Designing a Minibinder for an Anti-Sigma Factor Antagonist

The site on this anti-sigma factor antagonist from Actinomycetes posed a problem of mixed chemistry. Its helices displayed hydrophobic side chains beside arginines and an aspartate, so a binder had to cover a greasy surface without leaving nearby charges stripped of water and unpaired. The effects described here were predicted by modelling, as were the structures, and none was checked by experiment.

Target sequence: MRIERSTRGTVLVVALRGELDGAVASEVHDELDGLVAGGGGGVALDLGGMTYVSSAGLRFLLLVHHHARRRGVRLALAGVRPDVHEVMAATGFIDAFVVADSVDDAVEALVR

Starting binder, 67 residues: MSEYLKRLKKIYKVMEKLIKKIKDKDLRDEAQKIIDEAKKAGEKDKEKVEEALYELQLIVVDLMDEN

Backbone model:
């Protein structure tokens, strides 16, 4: 798993590439949480490169979302693959997140 | 009814279906109480609602696949 970051205007774009499981989630937690805390213009999580997510990985995304909400940081998910999207829909995640088809759409949603 | 309440009703409907699959009666009853408390809080206390939803989502995710 790799985290790649960039910016588009005021929006911080954070790409997750690979498989998100419990070991990876624990390793990247502080880095991602720190990036979200600094994302005053909003954060777009690009999940198009995420090929698999475990239940522990979903807990991690939920924790990141929960922390972003409490800090007033807007968070959007982009590029969620259909099979991952199905799991997220079945657990109620989709209704809790701003979800966009692409990074460009996520950035537009975050800038209003 | 506000759009926020409409979204919450959809989320609660999904969550209630998922918690009915919980085999442990005590955990199932706890999850139902969390939903009921969130419904009573409504728009008056959005922070309490969101905290309850977070707890519920953690329970649901734990039940999917533990490994």
């Amino acid at each position: 798993m790799r985290i790649e970051r960039s910016t588009r205007g005021t929006v911080l774009v954070v790409a997750l590439r690979g498989e998100l499981d419990g070991a990876v989630a624990s390793e990247v937690h502080d880095e991602l949480d720190g990036l979200v805390a600094g994302g005053g213009g909003g954060v777009a999580l690009d999940l198009g490169g995420m090929t698999y997510v475990s239940s522990a990985g979903l807990r991690f995304l939920l924790l990141v979302h929960h922390h972003a909400r409490r800090r007033g940081v807007r968070l959007a998910l982009a590029g969620v693959r259909p099979d991952v999207h199905e799991v997220m829909a079945a657990t109620g995640f989709i209704d809790a997140f701003v979800v966009a088809d692409s990074v460009d759409d996520a950035v537009e949603a975050l800038v209003r | 009814m506000s759009e926020y309440l409409k979204r919450l009703k959809k989320i609660y409907k999904v969550m209630e279906k998922l918690i009915k699959k919980i085999k442990d009666k005590d955990l199932r009853d706890e999850a139902q109480k969390i939903i009921d408390e969130a419904k009573k809080a409504g728009e008056k206390d959005k922070e309490k609602v969101e905290e309850a939803l977070y707890e519920l989502q953690l329970i649901v995710v734990d039940l999917m696949d533990e490994n």

Binder helix 3 made most of the starting interface, laying Tyr54, Val61 and Met64 against the target's leucines and acidic residues against its arginines. Helix 1 reached target Thr91 and Asp95. Each mutant was made from the working design, meaning the best sequence so far. Below, residues belong to the binder unless marked as the target's.

1. Met15Lys with Gln57Arg improved predicted binding. Met15, on helix 1, had only grazed the target, whereas lysine hydrogen-bonded to the backbone of target Gly92 and formed a salt bridge with target Asp95. Arg57, on helix 3, kept glutamine's contact with target Leu62, reached target Ala96 and paired with the same aspartate. Complementing that negative charge probably helped, and both edits entered the working design.

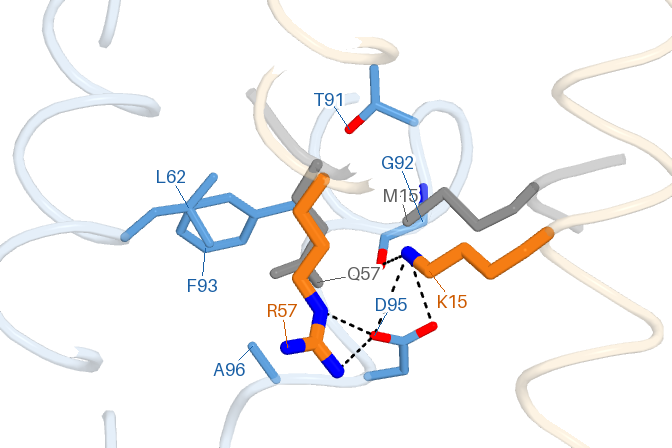
Met15Lys and Gln57Arg near target Leu62, Gly92 and Asp95, with old side chains gray, new ones orange and target residues blue. These views use one predicted model apiece and draw its polar contacts as dashes; the discussion ignores those that don't recur across predictions.

2. Lys15Met, Tyr54Phe, Leu58Phe and Met64Leu gave a poorer predicted binder. Neither position 15 nor Arg57 now paired with target Asp95, and Leu64 exchanged target Ser55 and Leu58 for target Val87. These losses apparently outweighed the new contact between Phe58 and target Leu63.

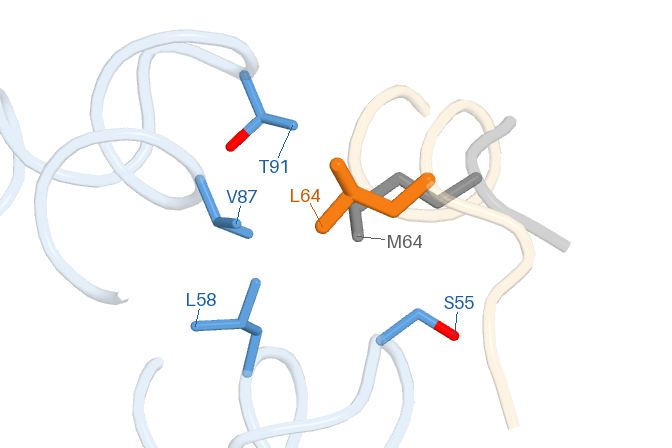
Met64Leu beside target Ser55, Leu58, Val87 and Thr91.

3. The mutant carrying Arg7Ala, Glu51Ile, Leu58Phe and Val60Ile was predicted to bind far more weakly. It could not be placed reliably on the target. Glu51 had hydrogen-bonded to target His66 and paired with target Arg70, roles that isoleucine could not fill, although the other edits may have contributed.

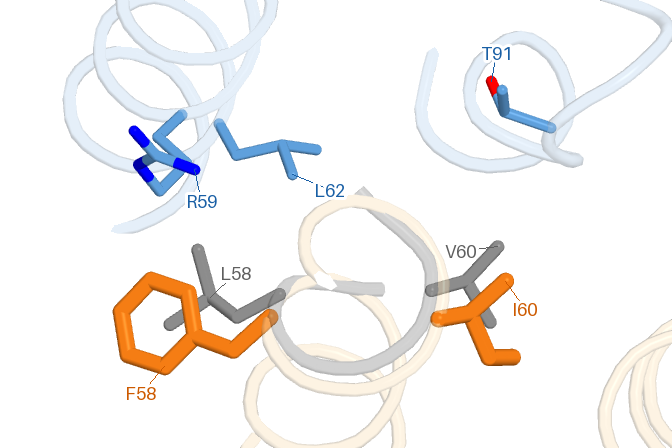
Leu58Phe and Val60Ile laid onto the earlier pose, near target Arg59, Leu62 and Thr91.

4. Ile11Glu and Leu18Ser reduced predicted binding. Ile11 had rested against target Asp95, but glutamate scarcely reached it, and Arg57 lost its salt bridge there. Repulsion between the carboxylates was a plausible cause. Further along helix 1, serine gave up leucine's faint contacts.

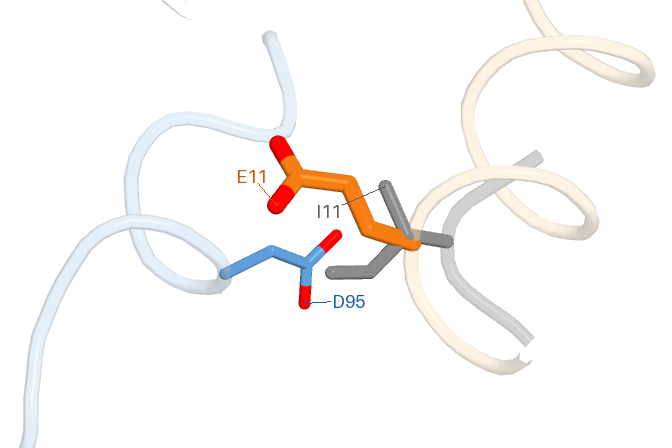
Ile11Glu beside target Asp95.

5. With Lys15Tyr, Glu47Gln and Asp62Glu, predicted binding was greatly reduced. No dependable complex emerged. The edits removed charges that had paired with target Asp95 and Arg69 and lengthened the partner of target Arg59, so disrupted charge pairing seemed likely.

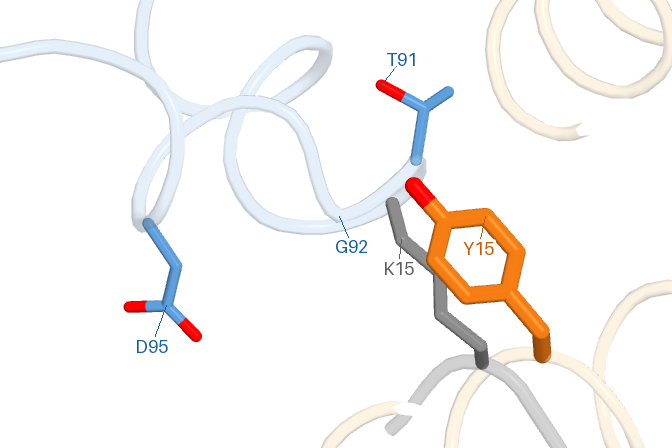
Lys15Tyr near target Thr91, Gly92 and Asp95.

6. Glu50Lys with Val60Ala made a much poorer predicted binder. Its position on the target was uncertain. Glu50 had lain against target Arg69, which might repel a lysine, while alanine offered less surface than valine for covering target Thr91.

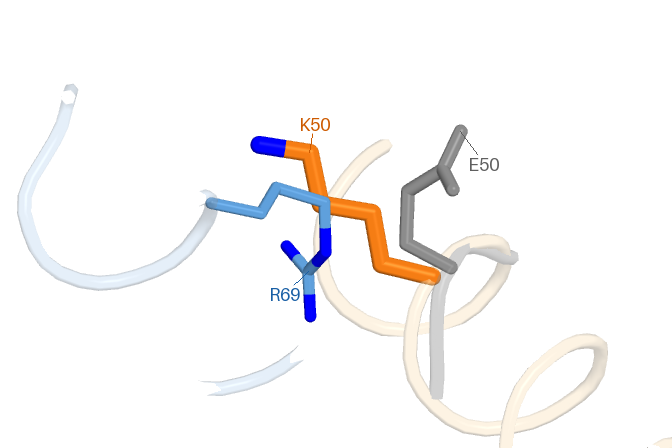
Glu50Lys superimposed on the earlier pose, beside target Arg69.

7. The combination of Lys15Asn, Glu47Asp, Glu50Asp and Val60Thr was predicted to bind more weakly. Asp50 took over from position 47 in pairing with target Arg69, and Thr60 hydrogen-bonded to the backbone of target Thr91. However, Asn15 made no lasting contact, and target Asp95 also lost Ile11's packing and Arg57's salt bridge. The new polar contacts seemingly could not compensate.

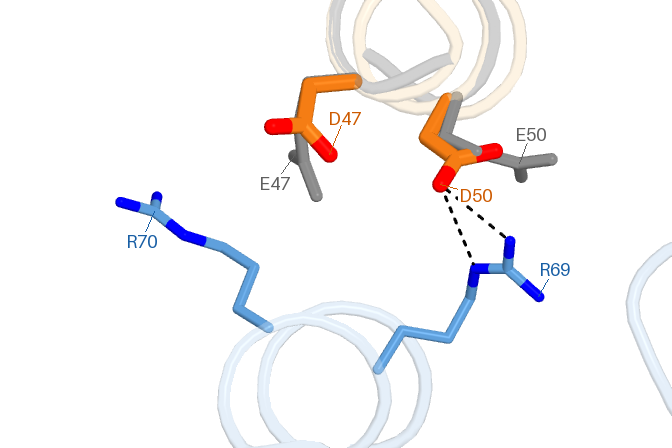
Glu47Asp and Glu50Asp near target Arg69 and Arg70.

8. Ile11Tyr and Val60Ser sharply reduced predicted binding. With no trustworthy arrangement to inspect, only the old contacts offered clues. A bulky ring might have crowded target Asp95, and small, polar serine might have forfeited valine's packing against target Thr91.

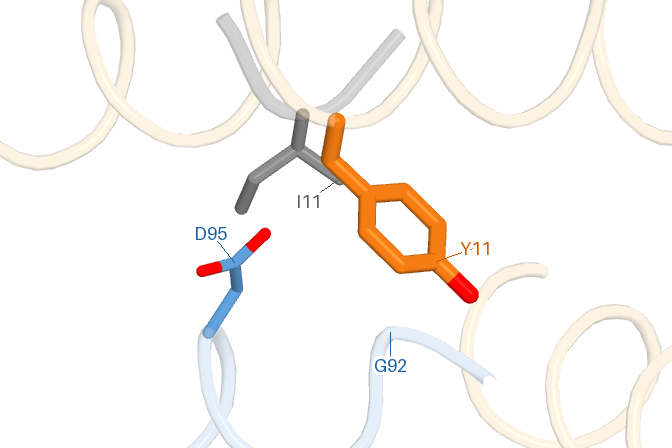
Ile11Tyr near target Gly92 and Asp95.

9. The Glu50Tyr and Asp62Ile mutant was a far poorer predicted binder. Its placement was unresolved. Both edits took acids away from the target's arginines, and isoleucine could not reproduce the salt bridge from Asp62 to target Arg59, which may have mattered.

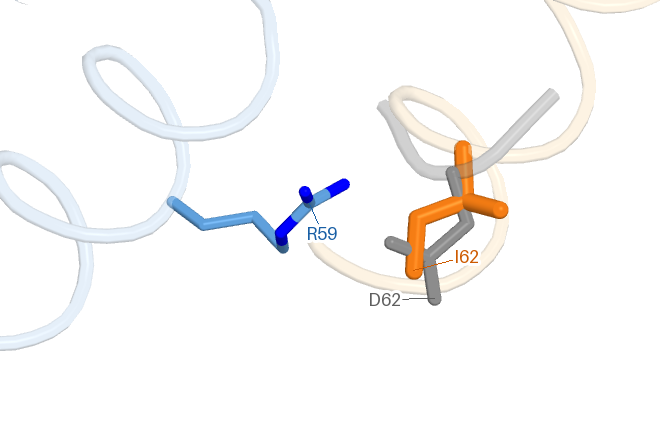
Asp62Ile laid onto the earlier pose, beside target Arg59.

10. After Tyr54Phe and Val61Ala, predicted binding was reduced. Phenylalanine preserved the ring's contacts with target Leu62, Leu63 and His66, although Glu51 lost its hydrogen bond to that histidine. Alanine touched target Phe93 but abandoned target Ser55, Leu58 and Arg59, making the smaller side chain at 61 the likelier cause.

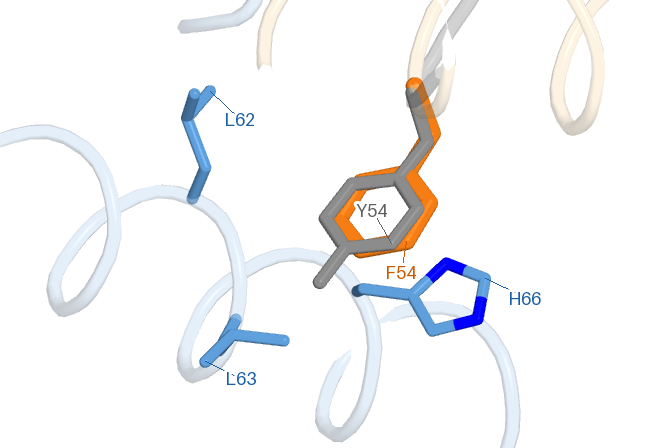
Tyr54Phe against target Leu62, Leu63 and His66.

11. Glu50Trp with Val60Asn gave a mutant predicted to bind much more weakly. It found no convincing fit. Tryptophan replaced an acid beside target Arg69 with a large ring, and asparagine put a polar amide where valine had met target Thr91. Either could have been responsible.

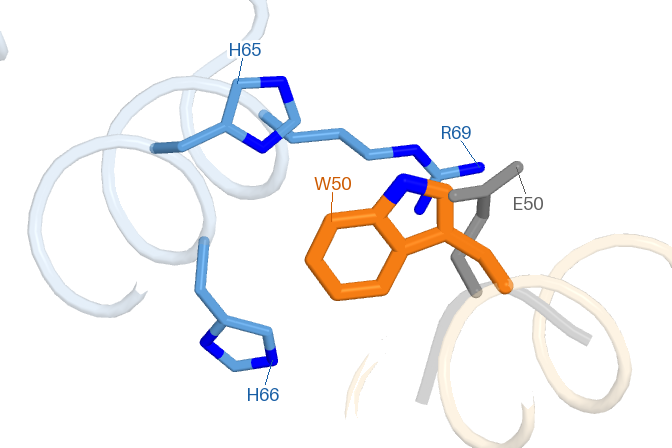
Glu50Trp near target His65, His66 and Arg69.

12. Lys15Met and Glu47His greatly reduced predicted binding. The edits removed charged partners of target Asp95 and Arg69, and the complex could not be modelled with confidence. Mutant 2 had still docked with Met15, suggesting that the change at 47 added to the damage.

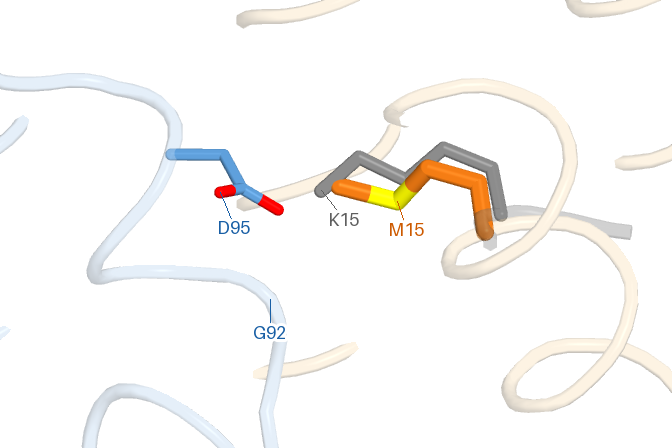
Lys15Met near target Gly92 and Asp95.

13. Tyr54Phe, Val60Ile and Met64Tyr produced a better predicted binder, which became the working design. Phe54 and Ile60 kept their predecessors' partners, while Tyr64 left target Ser55 and Leu58 to lie on target Val87 and Thr91. Val61 gained contact with target Leu62 and Phe93. Fuller hydrophobic packing may have outweighed a lost salt bridge between Asp65 and target Arg59, but no single edit could be credited.

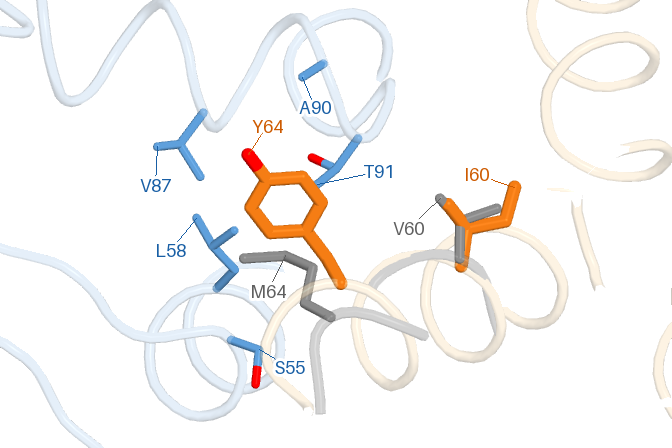
Val60Ile and Met64Tyr near target Ser55, Leu58, Val87 and Thr91.

14. With Val49Thr and Leu58Val, the mutant was predicted to bind more tightly, and both edits were kept. Position 49 made no persistent target contact before or after. Val58 stayed against target Arg59 but no longer reached target Leu62, so the contacts did not explain the gain.

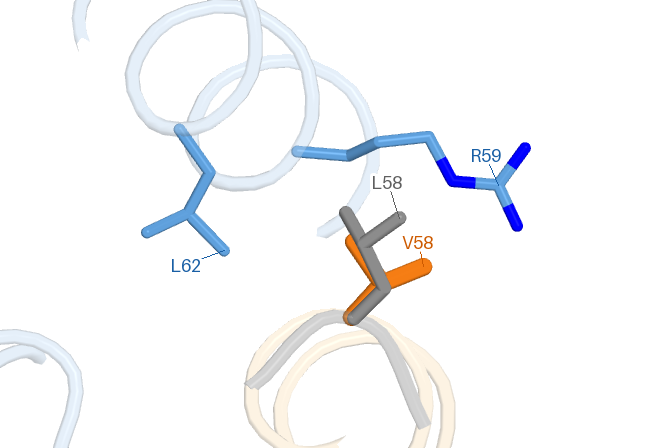
Binder Leu58Val beside target Arg59 and Leu62.

15. Leu5Met, Val14Asn, Ile35Leu and Leu63Asn improved predicted binding and passed into the working design. These positions, spread over all three helices, had lacked steady contact with the target. Afterwards only Asn14 brushed target Gly92 and Asp95, leaving the reason for the improvement unclear.

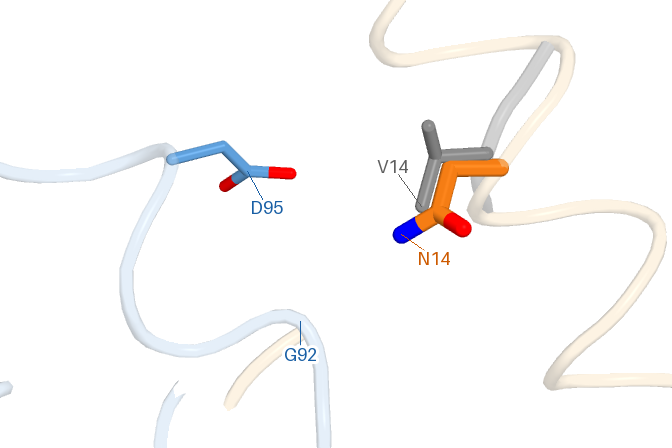
Val14Asn near target Gly92 and Asp95.

16. Phe54Leu with Arg57Lys yielded a far poorer predicted binder. No reliable orientation was found. Phe54 had spanned target Leu62, Leu63 and His66, and Arg57 had combined packing with a salt bridge to target Asp95. Although the edits conserved hydrophobicity and charge, the flat ring or the guanidinium group may have been needed for fit.

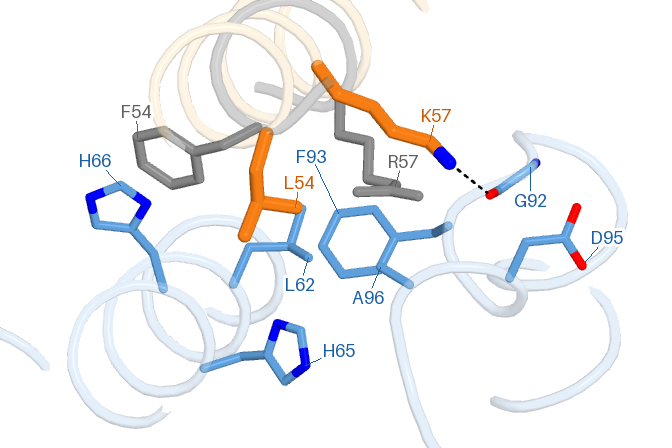
Phe54Leu and Arg57Lys near target Leu62, His66, Asp95 and Ala96.

17. Under Ile11Asn, Phe54His and Val61Ile, predicted binding was strongly reduced. Asn11 still touched target Asp95, and Ile61 added target Phe93 to valine's contacts. However, the more polar His54 lost target Leu63, and Lys15 lost its hydrogen bond to target Gly92. These losses perhaps explained part of so large a decline.

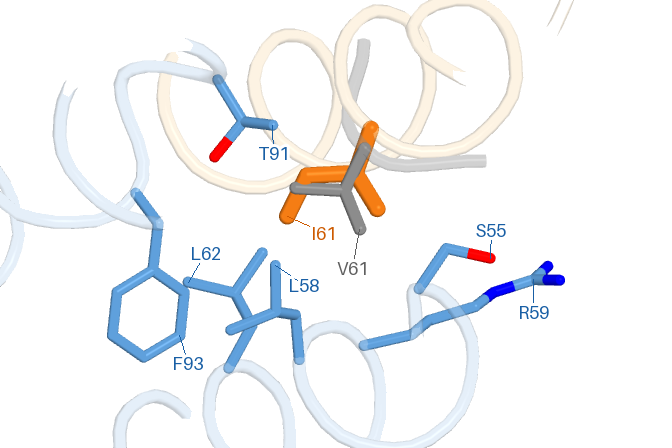
Val61Ile among target Ser55, Leu58, Leu62 and Phe93.

The best design overall was mutant 15, which also carried the edits of mutants 1, 13 and 14. It was a far better predicted binder than the start, with a confidently modelled interface.

Final sequence: MSEYMKRLKKIYKNKEKLIKKIKDKDLRDEAQKILDEAKKAGEKDKEKTEEALFELRVIIVDNYDEN

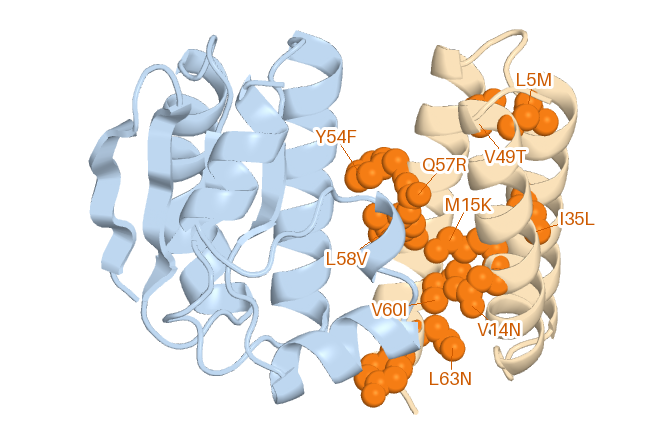
The final complex, with the target pale blue, the binder pale orange and side chains that differ from the start as orange spheres.

For this target, the predictions favored a hydrophobic face on helix 3: phenylalanine at 54 over target Leu62 and Leu63, valine at 61 against target Leu58, and Ile60 and Tyr64 around target Thr91. Beside it they favored complementary charges, with Lys15 and Arg57 at target Asp95, nonpolar Ile11 alongside, and acids at 47, 50, 51 and 62 facing target Arg59, Arg69 and Arg70. They disfavored mutants that removed or reversed those charges, put small or polar residues at 60, shrank 61, or placed leucine or histidine at 54. Because edits always came in groups, each preference remained an inference.